# Substitutions in a nanobody modelled against an Ea22-like protein

The starting design was a 120-residue nanobody (VHH) that could not be placed with confidence anywhere on its target, an ead/Ea22-like family protein from the Enterobacter cloacae complex. However plausible they look, all structures and binding effects here were computed, not measured.

Target sequence: MSNIDKHALREAAEKALPAMQRLLMMPNDELFDEVLLNVDGDVDAANAFNLLAGPENVLALLDELEAAEKRIAEHDRKCDEQYLLGMRAGWNFGTLEDADGFDAAYASRSKLIEAERAATAGKGEAS

Starting nanobody sequence: QVQLQESGGGLVQAGGSLRLSCAASGSDISILYAGWYRQAPGKEREQVAGIAFSGSTEYADSVKGRFTISRDNDTVYLQMNSLKPEDTAVYYCAALIQDYSNYGLIGEYWGQGTQVTVSS

Here is the predicted structure of the unmutated complex.
Amino acid sequence: MSNIDKHALREAAEKALPAMQRLLMMPNDELFDEVLLNVDGDVDAANAFNLLAGPENVLALLDELEAAEKRIAEHDRKCDEQYLLGMRAGWNFGTLEDADGFDAAYASRSKLIEAERAATAGKGEAS
Amino acid sequence: QVQLQESGGGLVQAGGSLRLSCAASGSDISILYAGWYRQAPGKEREQVAGIAFSGSTEYADSVKGRFTISRDNDTVYLQMNSLKPEDTAVYYCAALIQDYSNYGLIGEYWGQGTQVTVSS
């Protein structure tokens, strides 16, 4: 299953990290008093995280990260390409006195950018 | 997917004429600039003509008065008159195209090339 609940995983990890650190630092002969150390609560937090962060879920996260890295690299390449193509288009508009072409290309792109911003703002999602 | 397809090349006698066509495919596109380029064996590719979105044109000195570039929506033409043996080359169309179905991004597209051979 590739749809991981990242918020639940983060919450579980945030609880488990200090609990696992306390458990790892326990001296064996001094820490059998559950009342003093709340060992059952720390174990429960650790177990909840371990169920969520098993090998299957870690591999899914790594695959998602790799896919995201590939998308970022592709987007960076596209940004560079668009920058250079935009400079070429602008040069042609200027040297050929093509005000109509400049206005058409600029207005069309501006409308799409504003539509994207409106859609993103309505969702409250960061990308 | 935006693609360019050339047609109209062939063999012609010196002093003859040919008309090349370059059709841009796509569902919602605008040709911002298009040009015809040629490459003879052993030579570098050179631009012979260009046309703006507005229809303004430019030409290489070697073809002025003989070649005419024009456009009609998504098709670009090159009328070649008074052809000379030195016009023999593979002719390519290329265009900067804004694709409104793809966020208005600009792409550079090239055709596959069409052979023009002018015999003396």

Residues are numbered sequentially along each chain, without an antibody numbering scheme. Every substitution was made in the binder, on the best design up to that point, called the working design.

## 1. p.Gln98Phe and p.Gly104Ile

Two CDR3 residues, neither with an assignable target partner, were made hydrophobic. As a result of p.Gln98Phe and p.Gly104Ile, predicted affinity decreased. The binder's placement remained uncertain, so contacts could not explain the loss, and the starting design was kept.

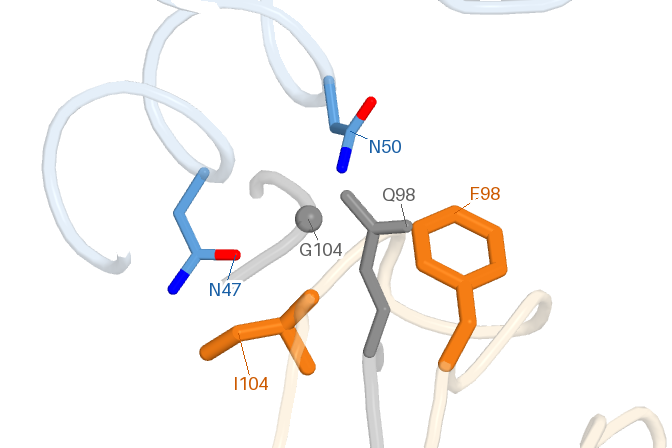
p.Gln98Phe and p.Gly104Ile near target Asn47 and Asn50, with the old binder laid onto the new pose (old side chains gray, new ones orange, target residues blue). Throughout, dashed lines are the polar contacts of just the one model drawn; the description keeps to bonds found in a majority of the models.

## 2. p.Gln98Tyr

Binder Gln98, whose contacts were unknown, was replaced by an aromatic residue with a polar tip. When p.Gln98Tyr was introduced into the working design, predicted binding was weakened. No dependable pose emerged to show why, and glutamine stayed.

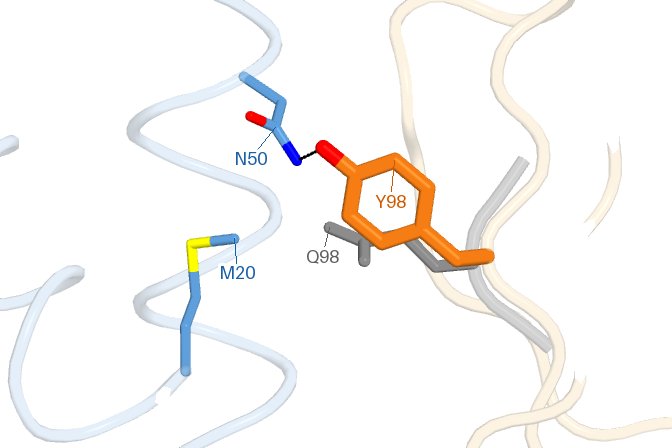
p.Gln98Tyr near target Met20 and Asn50, with the old binder laid onto the new pose.

## 3. p.Leu96Ala

Binder Leu96, early in CDR3 and without established partners, was trimmed to a methyl side chain. Once p.Leu96Ala was in place, the binder was predicted to bind more loosely. The leucine's bulk may have been useful, but the unresolved complex could not show where. The substitution was dropped.

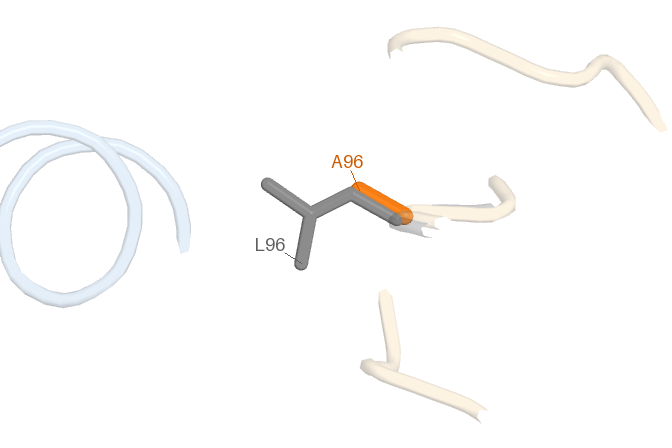
p.Leu96Ala, with the old binder laid onto the new pose and no target residue close enough to draw.

## 4. p.Ser56Tyr and p.Leu96Ile

This design enlarged Ser56 in CDR2 and shifted the branch point of Leu96 in CDR3; neither had defined contacts. As a result of the pair, computed affinity fell. There was again no reliable interface to interpret, and neither substitution was retained.

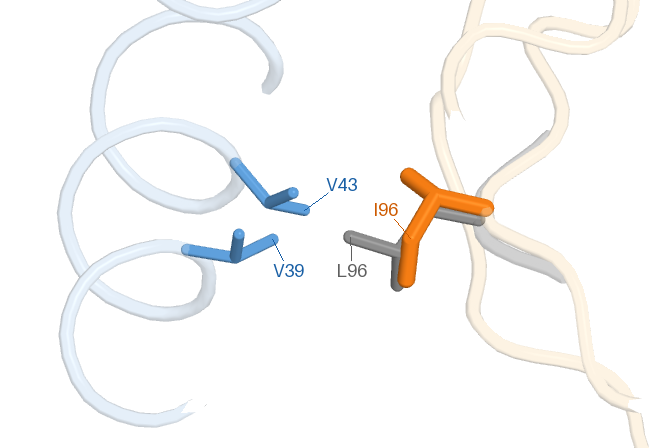
p.Leu96Ile near target Val39 and Val43, with the old binder laid onto the new pose.

## 5. p.Leu32Met and p.Glu58Arg

Leu32 in CDR1 became a more flexible methionine, and the charge at Glu58 in CDR2 was reversed. What either had touched was unknown. When both were introduced, modelled binding was weakened. The variant found no convincing position that might account for this, and it was set aside.

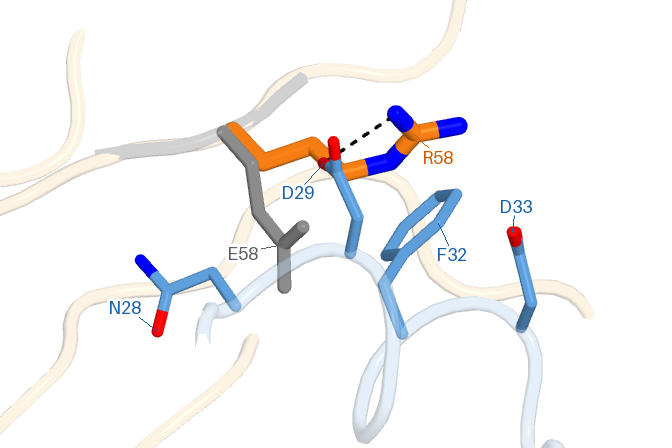
p.Glu58Arg near target Asn28, Asp29, Phe32 and Asp33, with the old binder laid onto the new pose.

## 6. p.Gly104Gln and p.Glu108Leu

In CDR3, still without assigned contacts, Gly104 gained a polar side chain and Glu108 lost its charge. With these substitutions in place, the binder was expected to hold the target more loosely. Its pose was too uncertain to supply a reason, and the starting sequence remained the working design.

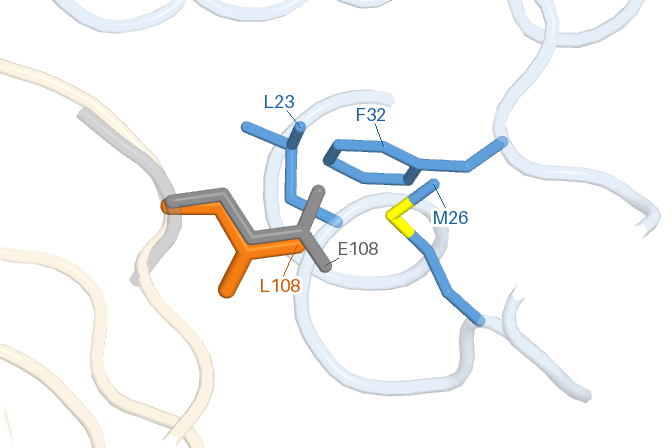
p.Glu108Leu near target Leu23, Met26 and Phe32, with the old binder laid onto the new pose.

## 7. p.Tyr100His and p.Leu105Met

CDR3 received a smaller ring in place of Tyr100 and an unbranched chain in place of Leu105, neither of which had known partners. As a result of the two substitutions, predicted affinity increased.

The binder now took up a credible pose on a largely helical site. Its His100 formed a hydrogen bond with target Ser108, and its Met105 lay against target Gln82. Histidine can donate or accept a hydrogen bond at shorter reach than tyrosine, while methionine can adapt to a neighbour's shape. Either feature may have helped, and both substitutions entered the working design.

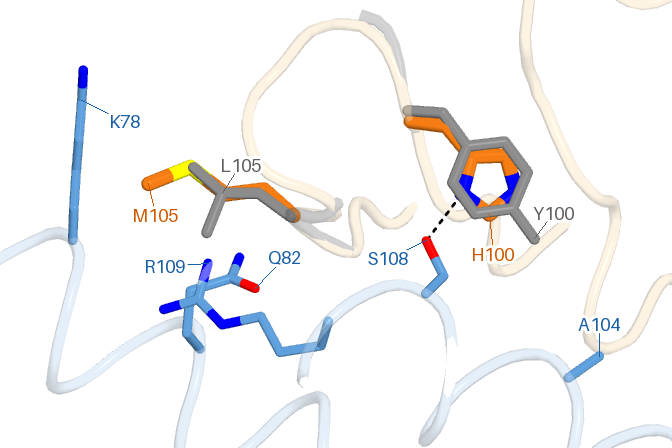
p.Tyr100His and p.Leu105Met with target Lys78, Gln82, Ala104, Ser108 and Arg109.

## 8. p.Leu32Ser and p.Ser54Lys

Binder Leu32, changed here to serine, had rested against target Phe93 and Ala105. Binder Ser54, changed to lysine, had hydrogen-bonded to Asp98 in a target loop through both backbone and side chain. When the pair was introduced, predicted binding was greatly weakened.

The pose was no longer trustworthy. Serine probably covered the hydrophobic patch poorly, and lysine, although opposite in charge to aspartate, may have been too long to reproduce the close hydrogen bonding. Both were discarded.

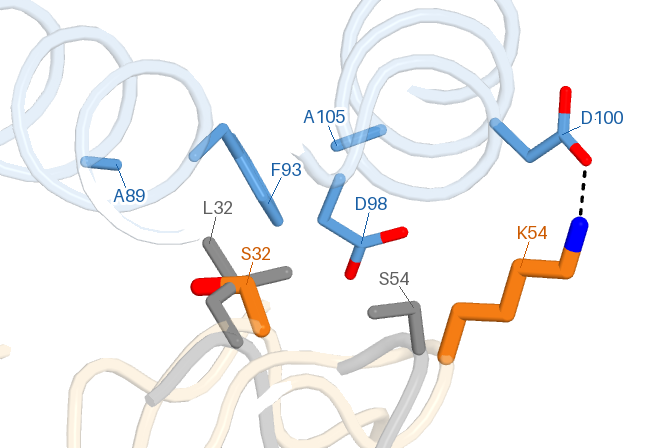
p.Leu32Ser and p.Ser54Lys with target Ala89, Phe93, Asp98, Asp100 and Ala105.

## 9. p.His100Phe and p.Gly107Pro

In CDR3, phenylalanine replaced His100, the partner of target Ser108, and proline replaced Gly107, which had only grazed target Leu85. Once both were in place, the binder was predicted to bind far more loosely.

It could no longer be positioned reliably. Phenylalanine lacks histidine's hydrogen-bonding nitrogens, and proline forbids many backbone conformations open to glycine, so either could have unsettled the loop. The working design was unchanged.

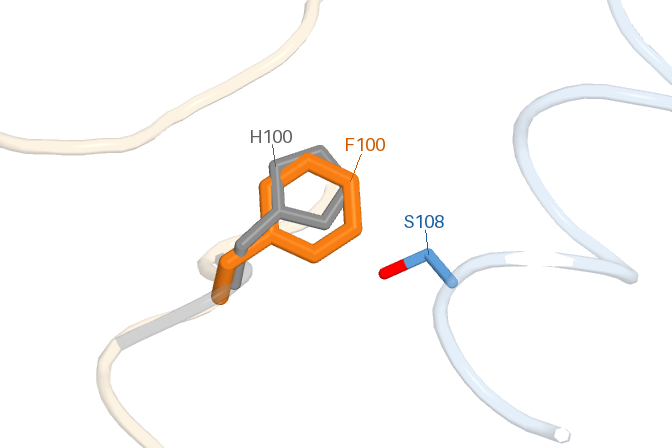
p.His100Phe beside target Ser108, with the variant laid onto the earlier design's pose.

## 10. p.Leu32Tyr and p.Tyr103Val

This design enlarged binder Leu32, which had contacted target Phe93 and Ala105, and shortened Tyr103 in CDR3. That tyrosine had lain along target Arg109, Leu112 and Glu116, hydrogen-bonding to the arginine through its backbone and to the glutamate through its side chain. As a result of the two changes together, predicted affinity held about level.

Binder Tyr32 kept the same partners, whereas Val103 only brushed target Arg109 and Leu112. Elsewhere, binder Gln98 left target Ala105 to hydrogen-bond with Ser108, the backbone of binder Gly104 bonded to target Arg109, and binder Met105 reached target Lys78. These gains may have offset the losses. The variant was not carried forward.

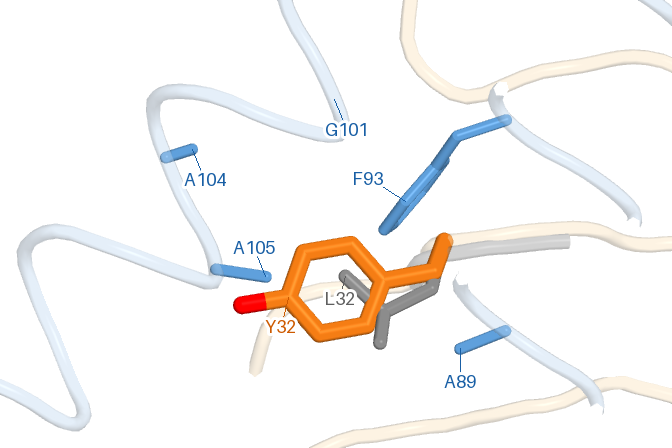
p.Leu32Tyr with target Ala89, Phe93, Gly101, Ala104 and Ala105.

## 11. p.Leu96Ile and p.Gly104Leu

Isoleucine replaced binder Leu96, which had sat against target Arg88 and Ala89, and leucine replaced binder Gly104, at the fringe of target Arg109 and Leu112. When these were introduced into the working design, computed binding was weakened.

The placement became doubtful. Branching nearer the backbone may have fitted poorly at position 96, or position 104 may have needed glycine's flexibility. Neither substitution was kept.

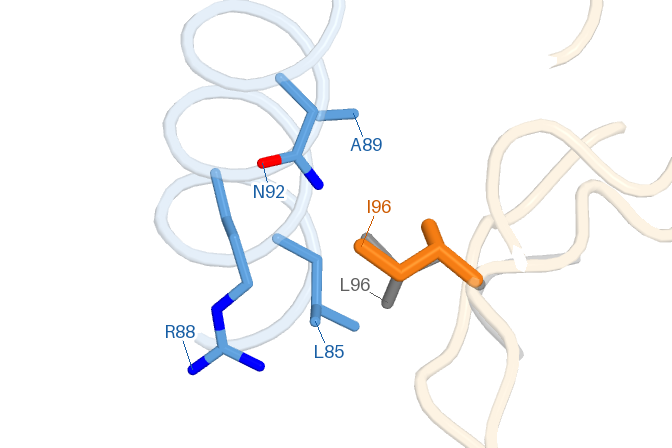
p.Leu96Ile with target Leu85, Arg88, Ala89 and Asn92.

## 12. p.Tyr33Asp

Tyr33 in CDR1, which had leaned on target Asn92 and Leu96, became a short acidic residue. Once p.Tyr33Asp was made, the binder was expected to bind much more loosely.

No dependable pose remained, and this time the loss belonged to a single substitution. It probably stripped aromatic cover from target Leu96, and may also have put a repelling charge near target Asp98. Tyrosine was retained.

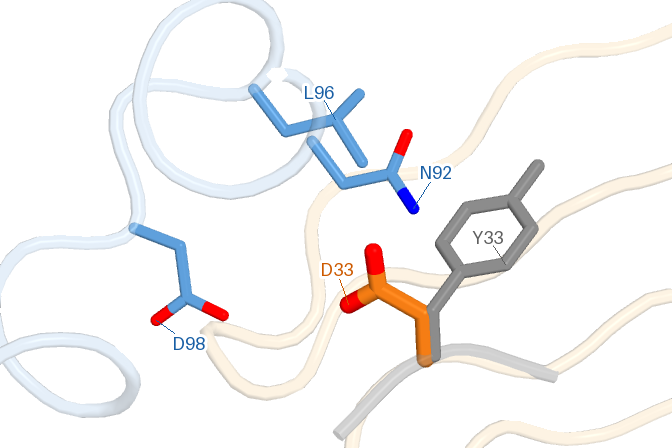
p.Tyr33Asp with target Asn92, Leu96 and Asp98, the variant laid onto the earlier design's pose.

## 13. p.Tyr103Leu

Leucine replaced binder Tyr103, which had spanned target Arg109, Leu112 and Glu116 and hydrogen-bonded to the charged pair. As a result of p.Tyr103Leu, predicted affinity increased greatly.

Binder Leu103 preserved the backbone hydrogen bond to target Arg109 and still nestled against Leu112 and Glu116. The hydroxyl's bond to the glutamate and the packing against the arginine were gone, so added contacts did not explain the gain. Leucine may simply have fitted the helix better, being less bulky than tyrosine while reaching farther than the valine of design 10. This became the working design.

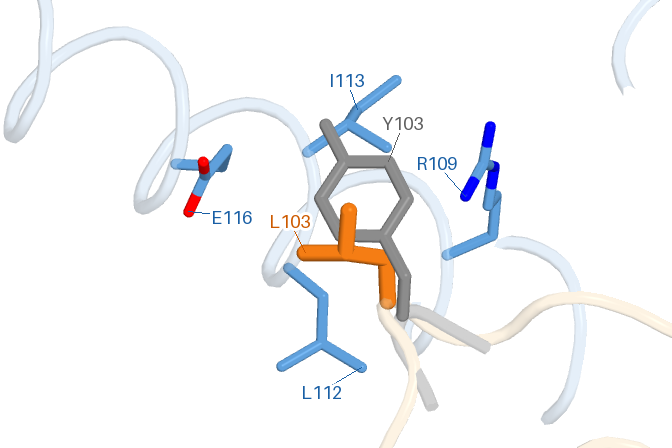
p.Tyr103Leu with target Arg109, Leu112, Ile113 and Glu116.

## 14. p.Phe53Tyr and p.Glu108Ile

Phe53 in CDR2, given a hydroxyl here, had covered target Asp100, Gly101 and Ala104 while its backbone bonded to target Asp98. Binder Glu108, changed to isoleucine, had formed a salt bridge with target Arg88. When both substitutions were introduced, modelled binding was sharply weakened.

The binder lost its well-defined position. Isoleucine could not maintain the salt bridge, and the hydroxyl may have crowded a ring lying close to the helix. Their separate costs were unknown, and both were rejected.

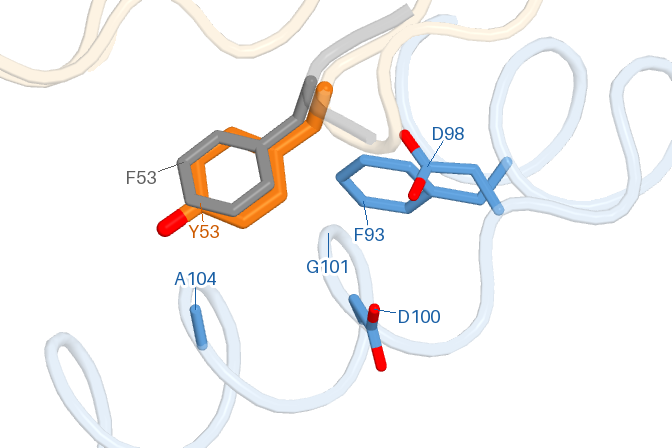
p.Phe53Tyr with target Phe93, Asp98, Asp100, Gly101 and Ala104, the variant laid onto the earlier design's pose.

## 15. p.Leu96Gln and p.Ile106Ser

Two hydrophobic CDR3 residues became polar. Binder Leu96 had touched target Arg88 and Ala89, while binder Ile106 had met target Leu85 and made a backbone hydrogen bond to target Gln82. With both changes in place, the binder was predicted to hold the target far more loosely.

New contacts could not be assigned with confidence. Loss of nonpolar surface facing target Leu85 and Ala89 was a likely cause, and the working design stood.

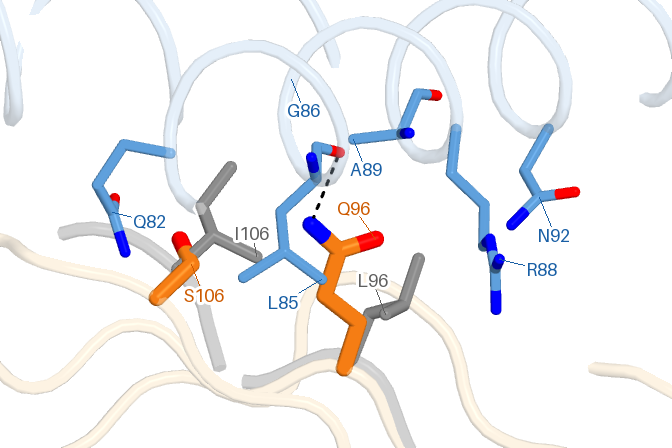
p.Leu96Gln and p.Ile106Ser with target Gln82, Leu85, Gly86, Arg88, Ala89 and Asn92.

## 16. p.Phe53Leu and p.Ser54Gly

Binder Phe53 and Ser54 were both made smaller. They had hydrogen-bonded to target Asp98, with the ring extending over target Asp100, Gly101 and Ala104. As a result of these substitutions, computed affinity decreased.

The backbone bonds survived, but the serine's side-chain bond disappeared, and binder Leu53 lay against target Phe93 and Gly101. Binder Ala52 shifted from target Leu96 to Phe93, binder Ser56 met target Asp98, and binder Leu32 and Gln98 each lost an interaction with target Ala105. The rearrangement apparently did not make up for the missing ring and hydroxyl, and the pair was dropped.

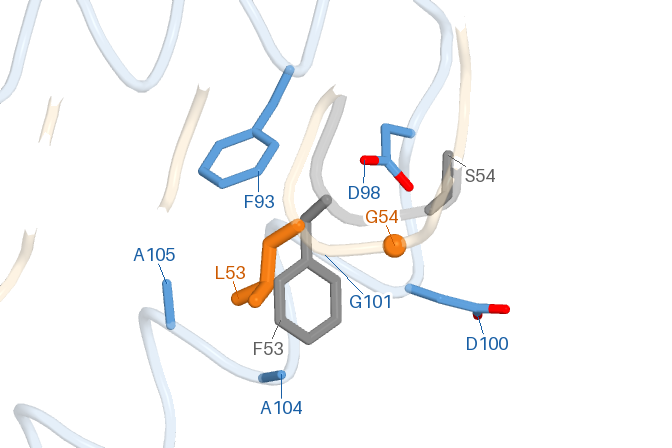
p.Phe53Leu and p.Ser54Gly with target Phe93, Asp98, Asp100, Gly101, Ala104 and Ala105.

## 17. p.Ala52Gly and p.Ser56Pro

In CDR2, glycine replaced Ala52, which had pressed against target Leu96 and Asp98, and proline replaced Ser56, which had scarcely reached target Leu96. Once both were made, the binder was predicted to bind more tightly.

Binder Pro56 took over close contact with target Leu96 and Asp98, which Gly52 now only skimmed, and binder Phe53 lost its contact with target Asp100. Proline may have supplied nonpolar surface and stiffened the loop while glycine made room, although neither was tested alone. Both joined the working design.

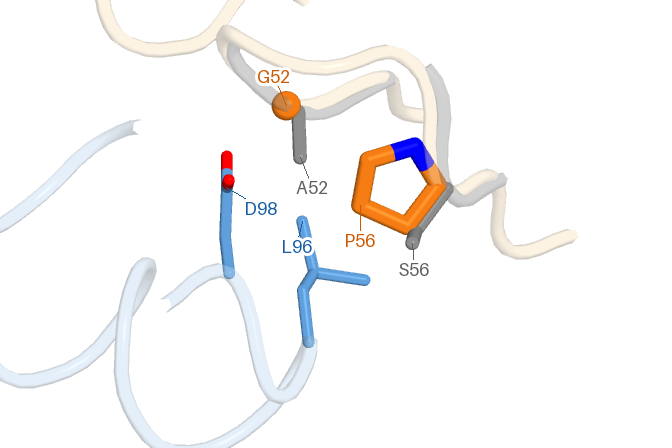
p.Ala52Gly and p.Ser56Pro with target Leu96 and Asp98.

## 18. p.His100Gln and p.Gly104Tyr

Binder His100, hydrogen-bonded to target Ser108, became glutamine, and binder Gly104, in marginal contact with target Arg109 and Leu112, became tyrosine. When the pair was introduced, predicted binding was greatly weakened.

Binder Gln100 touched target Leu112 instead of bonding to Ser108, binder Tyr104 lay against and hydrogen-bonded to target Glu116, and binder Phe53 reached target Phe93. However, binder Leu32 came away from target Phe93 and Ala105, and binder Gln98 lost its bond to that alanine's backbone. Contacts at the edge seemed to have been gained at the expense of the centre. Neither substitution was kept.

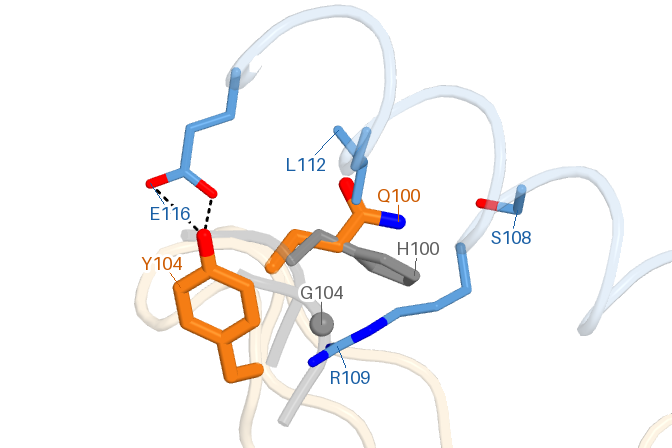
p.His100Gln and p.Gly104Tyr with target Ser108, Arg109, Leu112 and Glu116, the old binder laid onto the new pose.

## The final design

Design 17 was the best overall, carrying p.Ala52Gly, p.Ser56Pro, p.Tyr100His, p.Tyr103Leu and p.Leu105Met. Its predicted binding was far better than that of the start, although confidence in its interface was only moderate.

Final nanobody sequence: QVQLQESGGGLVQAGGSLRLSCAASGSDISILYAGWYRQAPGKEREQVAGIGFSGPTEYADSVKGRFTISRDNDTVYLQMNSLKPEDTAVYYCAALIQDHSNLGMIGEYWGQGTQVTVSS

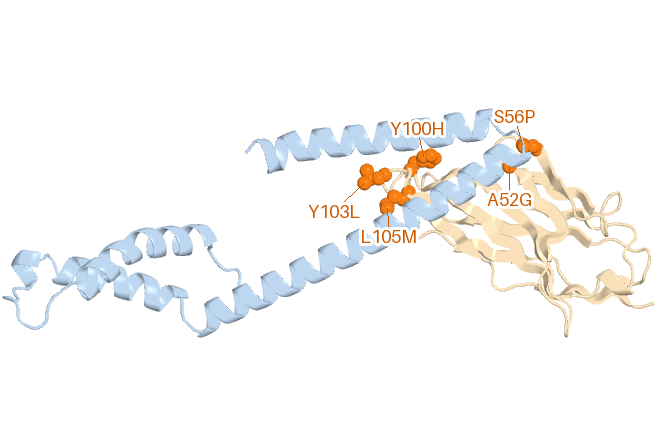
The whole final complex, with the target pale blue, the binder pale orange and side chains that differ from the start as orange spheres.

## What this target wants from a binder

The predictions favored hydrophobic cover over the target's helices between Gln82 and Glu116, supported by well-placed polar bonds. In CDR3, this meant aliphatic residues at binder positions 96 and 106 facing target Leu85, Arg88 and Ala89, methionine at 105 against target Gln82, and glutamate at 108 paired with target Arg88. Binder Gln98 and His100 supplied hydrogen bonds to the target's Ala105 backbone and Ser108, respectively. Leucine at binder position 103, against target Leu112 and Glu116, was the only gain traced to a single substitution.

In CDR1, the models favored a sizeable hydrophobic or aromatic residue at 32 over target Phe93 and Ala105, and tyrosine at 33 against target Asn92 and Leu96. In CDR2, they favored Phe53 and Ser54 hydrogen-bonded to target Asp98, flanked by Gly52 and Pro56, with binder Pro56 and Glu58 both resting on target Leu96.

The clearest thing to avoid was aspartate at binder position 33. With less certainty, because the changes came in pairs, the predictions also disfavored making binder positions 32, 96 or 106 small or strongly polar, replacing Phe53, Ser54, His100 or Glu108, and enlarging Gly104 or putting proline at 107. Overall, they favored preserving the central contacts over reaching for new ones at the rim.